Side-chain changes in a nanobody against an MmcQ/YjbR family protein

The target, an MmcQ/YjbR family DNA-binding protein from Stomatobaculum longum: MTRQELFVLAQQKYGTAPEYPWQDDNAVLRRKDNEKWYAVVLKVAASKLGLTETGEIELLNVKCDPVLLASLRTQAGYFPAYHMNKEKWLSVCLGAPALDAAIADLLALSYELTGPKKRG

The starting nanobody: QVKLQESGGGLVQPGGSLRLSCASSVPISIFFNLGWYRQAPGKQRELVAGINFNGNTNYADSVKGRFTISRDDAKNTVFLQMNSLTTEDTAVYYCNAVALGDDGTVTYWGQGTQVTVSS

In silico complex, binder last:
């Protein structure tokens, strides 16, 4: 899933567009109702992730529950959250079609976790 | 608690140089952005130079080619090398750091250091 495909998905599902608060290509997806971030898209030098390849990799940071975090963050294409709380957030690589379904599920989970509490 | 402490300001003649330092009480690798701002009397605070987590730098047009931002993660310090100073560079210079939190950014400021360029 590319960043553009992710942004189309977010617009379709949640009616939100990317924001660029740092005057670069690093982007935020924010809930309309409470303004909380539910996704952050970062361009990160591959060397910062411990990889041997050159250039930049696009990461999607999403909020995730502790059990799923522990399971995923050691698998291929996942990392401990880059520049965010590693106990609450997870990084997943963009650009790999094999991760499309997982990314859609993780985005939906992050959206739910950042939402207002439901009445009970 | 995050604390930022600037040093290296002072009085310098036009054409001179100064090197500002900003020491952080925590590792600077945790910050998404680091930077220097300045505020001259009667003016608004303005960005001078920034450096992000990837090492990418940006500069105000008025300082390009004269000022250089750098970071030394081992020393938890950000630097601003200021060359070819003019009276227009007279200001209080502030260190700035931005971290990402759960719901947005957290911004930290130093107390500032005075730079005065006067003949």
């Amino acid at each position: 899933m590319t960043r553009q495909e992710l942004f189309v998905l977010a617009q379709q599902k949640y009616g939100t567009a990317p924001e660029y608060p740092w005057q670069d290509d690093n982007a935020v997806l924010r809930r309309k109702d409470n303004e909380k971030w539910y996704a952050v898209v970062l361009k990160v030098a591959a060397s910062k992730l411990g990889l041997t390849e050159t250039g930049e990799i696009e990461l999607l940071n999403v909020k995730c529950d502790p059990v799923l975090l522990a399971s995923l963050r050691t698998q291929a294409g996942y990392f401990p959250a880059y520049h965010m709380n590693k106990e609450k957030w997870l990084s997943v690589c963009l650009g790999a079609p094999a991760l499309d379904a997982a990314i859609a599920d993780l985005l939906a989970l992050s959206y739910e976790l950042t939402g207002p509490k439901k009445r009970g | 608690q995050v604390k930022l402490q600037e040093s290296g300001g002072g009085l310098v003649q036009p054409g001179g140089s100064l090197r500002l330092s900003c020491a952080s009480s925590v590792p600077i690798s945790i910050f998404f952005n680091l930077g220097w701002y300045r505020q001259a009397p009667g003016k608004q605070r303005e960005l001078v130079a920034g450096i992000n987590f990837n090492g990418n730098t940006n500069y105000a047009d008025s300082v390009k080619g004269r000022f250089t931002i750098s970071r030394d993660d081992a020393k938890n310090t950000v630097f601003l090398q200021m060359n070819s100073l003019t009276t227009e560079d007279t200001a209080v210079y502030y260190c700035n750091a931005v971290a990402l939190g759960d719901d947005g950014t957290v911004t930290y400021w130093g107390q500032g250091t005075q730079v005065t360029v006067s003949s």

The site was formed mainly by target loops and strands. Binder Phe32 (CDR1) and Phe53 (CDR2) lay around target Asn26 and His83, while CDR3 reached target Trp22, Lys36 and Trp37. Numbering runs sequentially along each chain, not by an antibody scheme. All structures and changes in binding described here were predicted, not measured. Each step was compared with the reference, the best design up to that point.

Step 1 combined F31Y in CDR1 with N54S in CDR2. Phe31 had grazed target His83, and Asn54 had hydrogen-bonded to target Glu56 and the backbone of Lys43 and Ala45. The variant ranked lower and could not be placed reliably. Serine may be too short for those bonds, but either change could have been responsible.

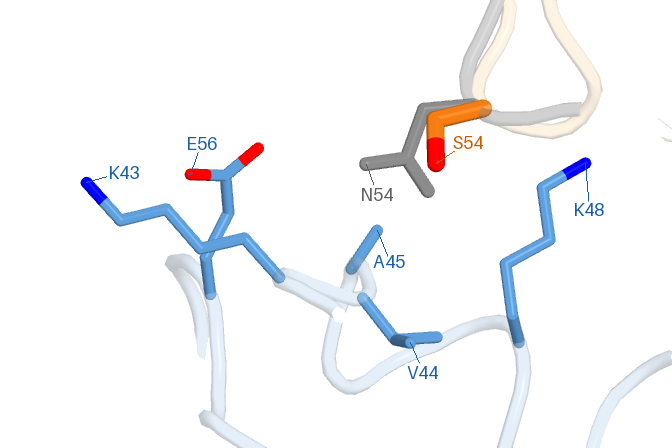
N54S overlaid on the earlier pose near target Lys43, Ala45 and Glu56, with the old side chain gray, the new one orange and target residues blue. Here and below, any dashes link polar atoms that lie close in one sampled model; the description keeps to bonds found in a majority of the models.

Step 2, F53M, replaced a ring that rested against target Asn26, Val44, Tyr82 and His83. It ranked lower, with an uncertain pose. Methionine is hydrophobic but flexible, and probably could not substitute for a flat aromatic face.

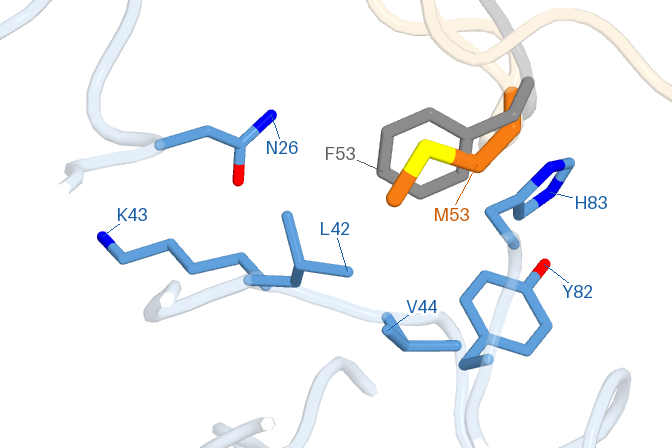
F53M among target Asn26, Val44, Tyr82 and His83.

In step 3, S29Y and N33K altered CDR1 residues that only brushed target His83 and Trp22, respectively. The pair ranked lower. No dependable pose emerged, and the sparse original contacts did not explain the loss.

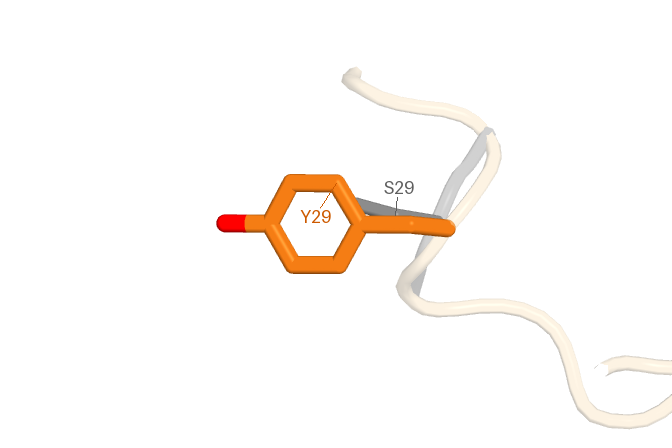
S29Y overlaid on the earlier pose, with no target residue near enough to draw.

Step 4 made F31R alone, at the ring that grazed target His83. This ranked lower, and its placement was unclear. With so little contact to lose, Phe31 may have mattered more to the shape of its own loop.

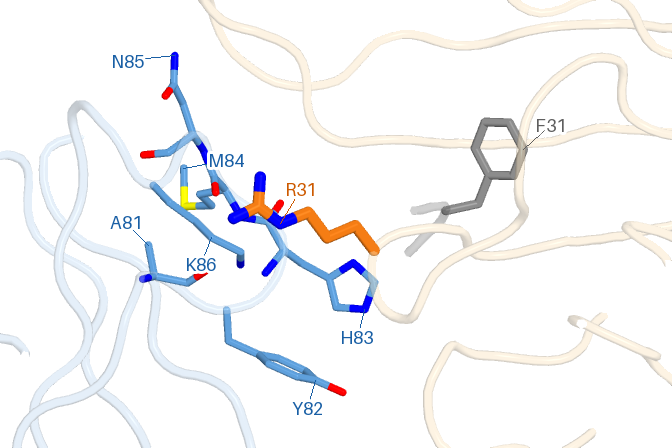
F31R overlaid on the earlier pose near target Tyr82, His83 and Met84.

Step 5 introduced G104S in CDR3, where glycine had slight contact with target Trp37. The design ranked higher and became the reference. Serine touched Trp37 just as lightly, and binder Asn54 lost its bond to the target Lys43 backbone, so the contacts did not explain the gain. Replacing glycine may have steadied the loop.

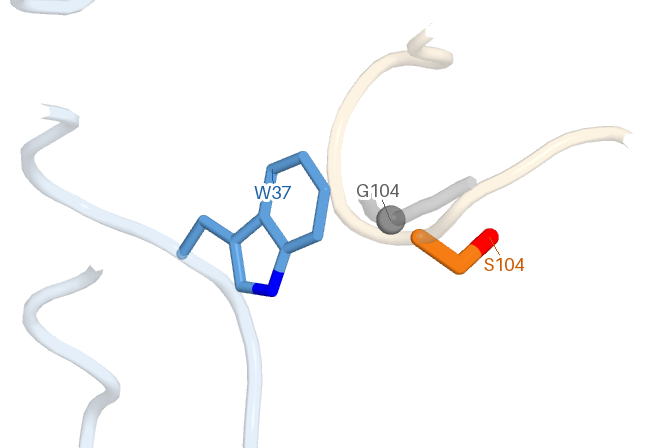
G104S beside target Trp37.

Step 6 was F53S, removing a ring whose target neighbors now also included Leu42. The result ranked lower. Serine hydrogen-bonded to target His83 and some contacts appeared elsewhere, but the ring's packing was gone, as was a bond from binder Asn52 to target Asp24. A small polar group apparently could not make up for the lost surface.

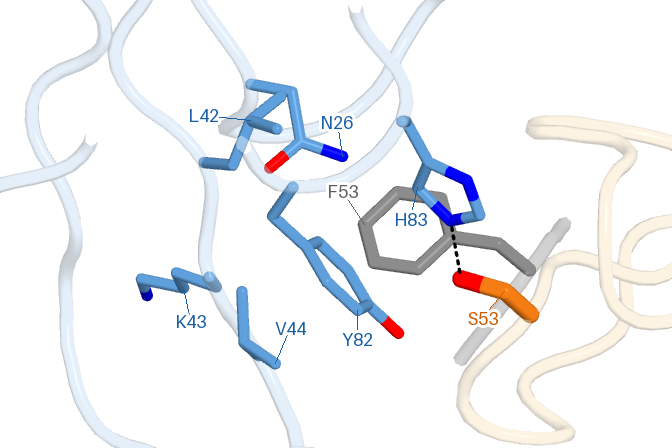
F53S among target Asn26, Leu42, Val44, Tyr82 and His83.

Step 7 paired F31S with N33W, at positions that lightly touched target His83 and Trp22, respectively. The variant ranked far lower and had no trustworthy pose. Removing one ring and adding a larger one may have distorted CDR1, though their effects could not be separated.

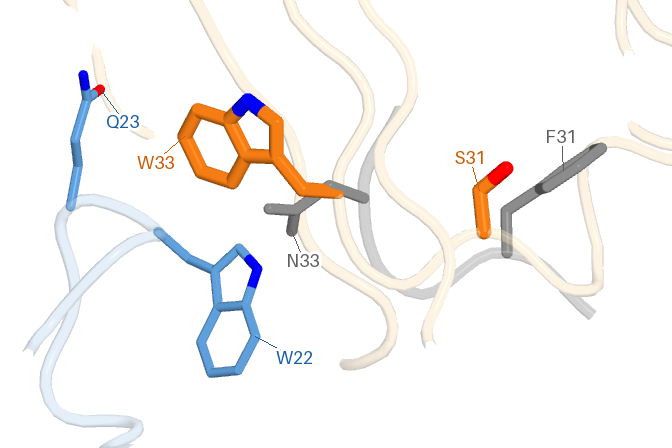
N33W and F31S, with target Trp22 and Gln23.

Step 8 joined N56K in CDR2 to L100Q in CDR3. Asn56 had skimmed target Glu56, whereas Leu100 had nestled against target Trp22, Trp37 and Met84. Together they ranked far lower, leaving the pose unresolved. A polar amide would plausibly suit that hydrophobic patch poorly, but the lysine may also have contributed.

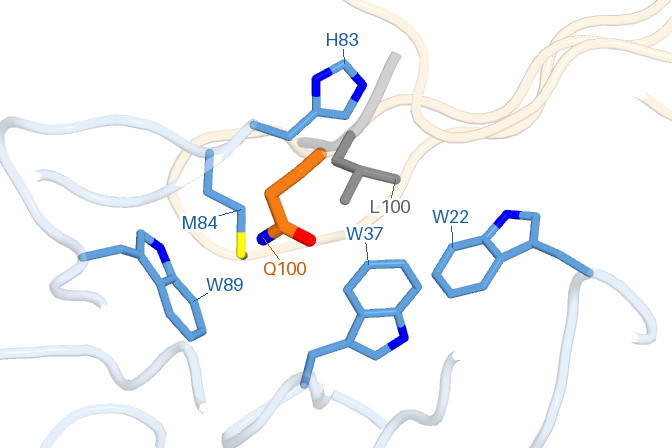
L100Q near target Trp22, Trp37 and Met84.

Step 9 made F32W and F53L. Phe32 had lain against target Trp22, Asn26, Leu42 and His83, adjoining the patch covered by Phe53. This design ranked far lower, without a reliable placement. Enlarging one ring while removing its neighbor may have spoiled their joint fit.

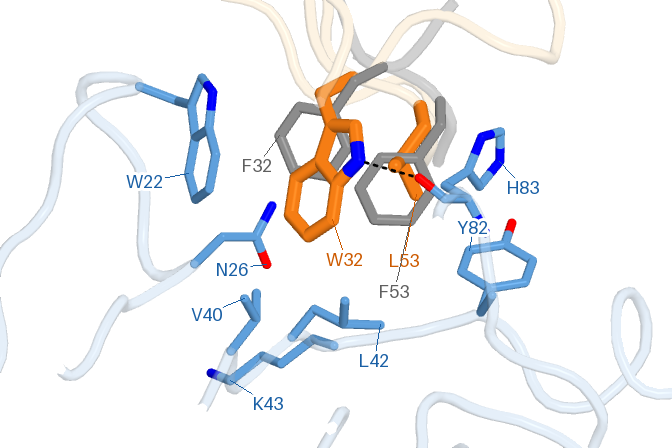
F32W and F53L near target Trp22, Asn26, Leu42 and His83.

In step 10, F31H exchanged the ring at the edge of target His83 for a more polar one. It ranked lower. Histidine kept the faint contact, and the backbone of binder Asp103 gained a hydrogen bond to target Trp37, neither of which explained the decline. As with arginine, the cost may have been lost hydrophobic support for CDR1.

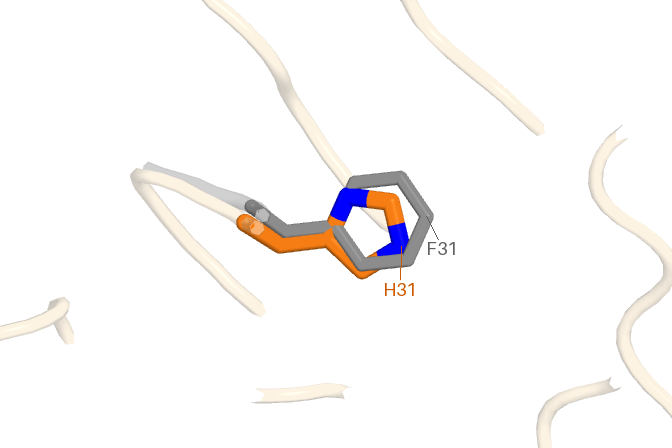
F31H, with no target residue within drawing distance.

Step 11 made F53L by itself, in the patch between target Leu42, Val44, Tyr82 and His83. The variant ranked far lower, and its pose was uncertain. Leucine alone could therefore account for a large drop like that in step 9. With methionine and serine also disfavored, the patch seemed to need the ring's shape as well as its hydrophobicity.

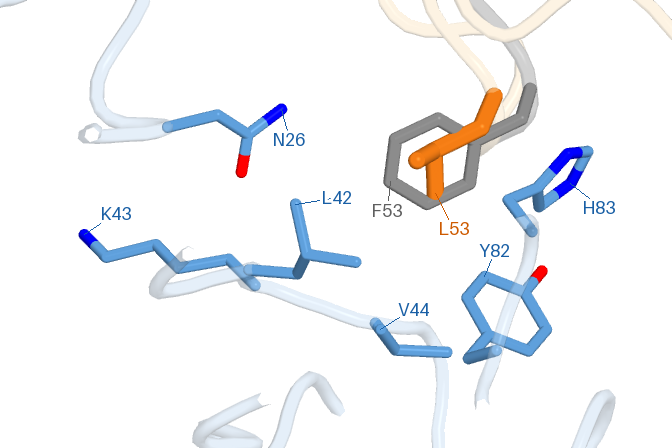
F53L among target Leu42, Val44, Tyr82 and His83.

Step 12 combined N58F in CDR2 with D103S in CDR3. Asn58 had just reached target Gln23, and Asp103 had leaned on target Lys36. The pair ranked higher and was carried forward. Phe58 and framework Leu47 now packed against target Gln23, while Ser103 kept the Lys36 contact and hydrogen-bonded with target Trp37. Binder Asp102 gained a bond to target Trp89, although binder Thr105 lost contact with Trp37. Added packing, added hydrogen bonds or both could have helped.

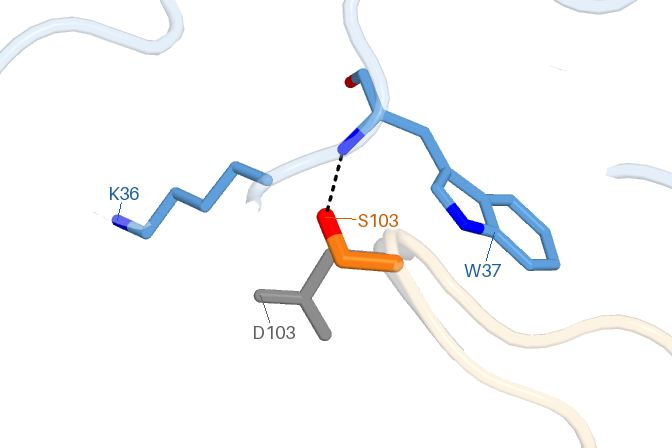
D103S beside target Lys36 and Trp37.

Step 13 brought G55D in CDR2 and T105E in CDR3. Gly55 had made no lasting contact, and Thr105 had rested on target Trp22. Ranking higher, this design became the reference. Asp55 formed a salt bridge with target Lys48, and Glu105 hydrogen-bonded to target Trp22 while lying against both it and Trp37. Binder Asp102 also paired with target Lys63, and binder Ser103 now bonded backbone to backbone with Trp37. The acids probably complemented the lysine's charge and the indole NH, but neither was tested alone.

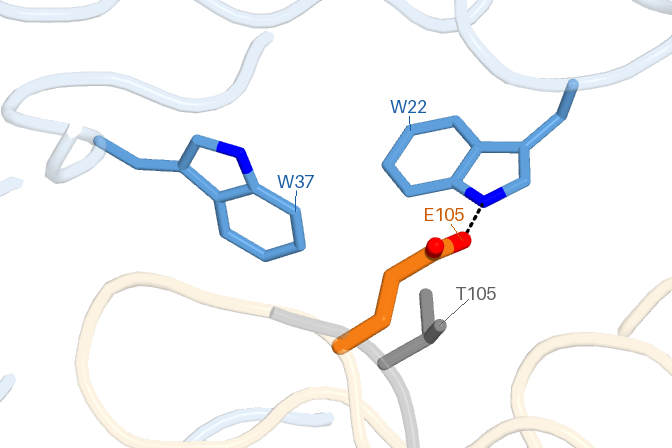
T105E beside target Trp22 and Trp37.

Step 14, V98I, lengthened a CDR3 residue in marginal contact with target Trp22. The ranking was essentially unchanged, so the reference stayed. Isoleucine remained just as peripheral, suggesting that its extra carbon buried little.

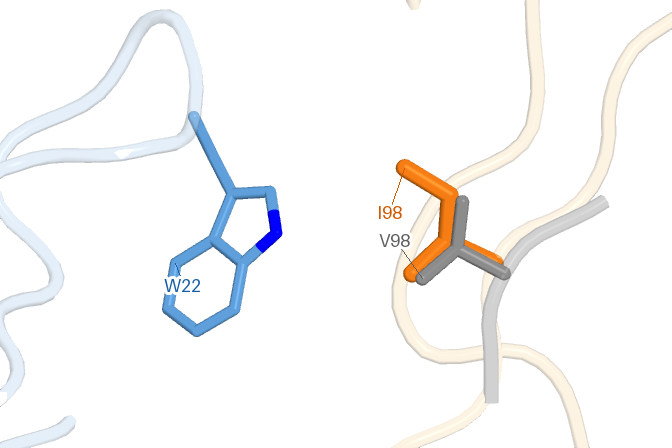
V98I near target Trp22.

Step 15 paired N33R with S103D. Asn33 had brushed target Trp22 and Asp24, while Ser103 had packed against target Lys36 and Trp37 and bonded to the latter's backbone. The variant ranked about level and was not kept. Arg33 hydrogen-bonded to target Gln23 and the Trp22 backbone, and Asp103 formed a salt bridge with target Lys36. However, binder Asp102 lost its bridge to target Lys63, and binder Glu105 its packing on Trp22. Gains and losses may have canceled.

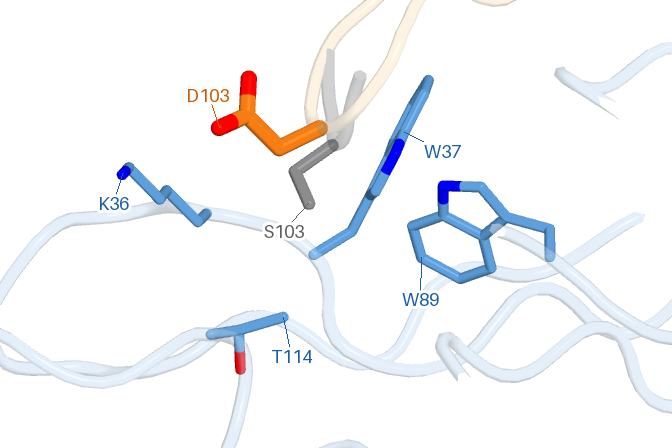
S103D near target Lys36, Trp37 and Trp89.

Step 16 made F53R and E105Q. Phe53 had covered the patch from target Asn26 to His83, and Glu105 had engaged target Trp22 and Trp37. The combination ranked far lower. Arg53 contacted only target His83, and binder Asp55 lost its bridge to target Lys48. Gln105 kept the hydrogen bond to Trp22 but no longer packed against it. Earlier results made loss of the ring the likelier cause, without excluding a cost from glutamine.

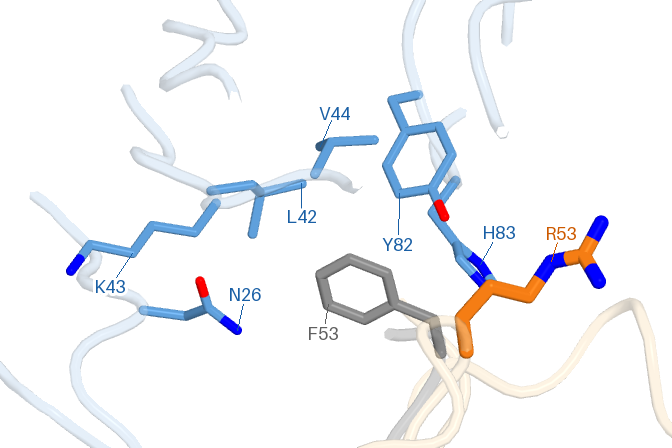
F53R among target Asn26, Leu42, Val44, Tyr82 and His83.

In step 17, L100Y replaced the leucine lodged against target Trp22, Trp37 and Met84. It ranked far lower, and no convincing pose was found. Tyrosine was probably too bulky or too polar for a spot that suited leucine.

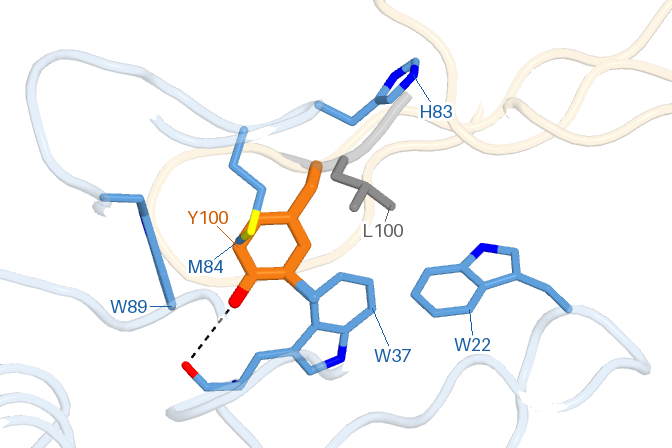
L100Y near target Trp22, Trp37 and Met84.

The best design came from step 13 and carried G55D, N58F, D103S, G104S and T105E. It ranked far higher than the start, with moderate confidence in its predicted interface.

Its sequence: QVKLQESGGGLVQPGGSLRLSCASSVPISIFFNLGWYRQAPGKQRELVAGINFNDNTFYADSVKGRFTISRDDAKNTVFLQMNSLTTEDTAVYYCNAVALGDSSEVTYWGQGTQVTVSS

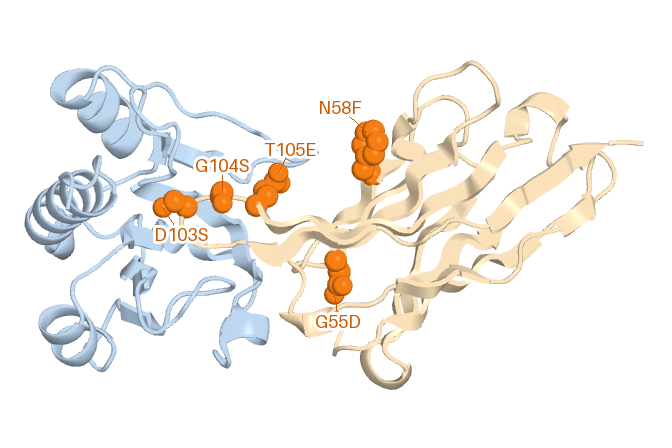
The final complex, with the target pale blue, the binder pale orange and side chains differing from the start as orange spheres.

The predictions favor keeping a hydrophobic core on the binder: Phe53 against target Asn26, Leu42, Val44, Tyr82 and His83, Phe32 beside it, and Leu100 against target Trp22, Trp37 and Met84. The evidence is strongest for Phe53 and weakest for Phe32, which was never changed alone.

Around that core, they favor polar partners: Asn52 for target Asp24, Asn54 for target Glu56 and the Ala45 backbone, Asp55 and Asp102 for target Lys48 and Lys63, Ser103 for the target Trp37 backbone, and Glu105 for target Trp22. Phe58 adds packing on target Gln23. Of the retained changes, only G104S was shown to help by itself.

The predictions argue against nonaromatic residues at binder position 53, tyrosine at 100, and polar replacements for Phe31, whose slight contact with the target did not make it free to change.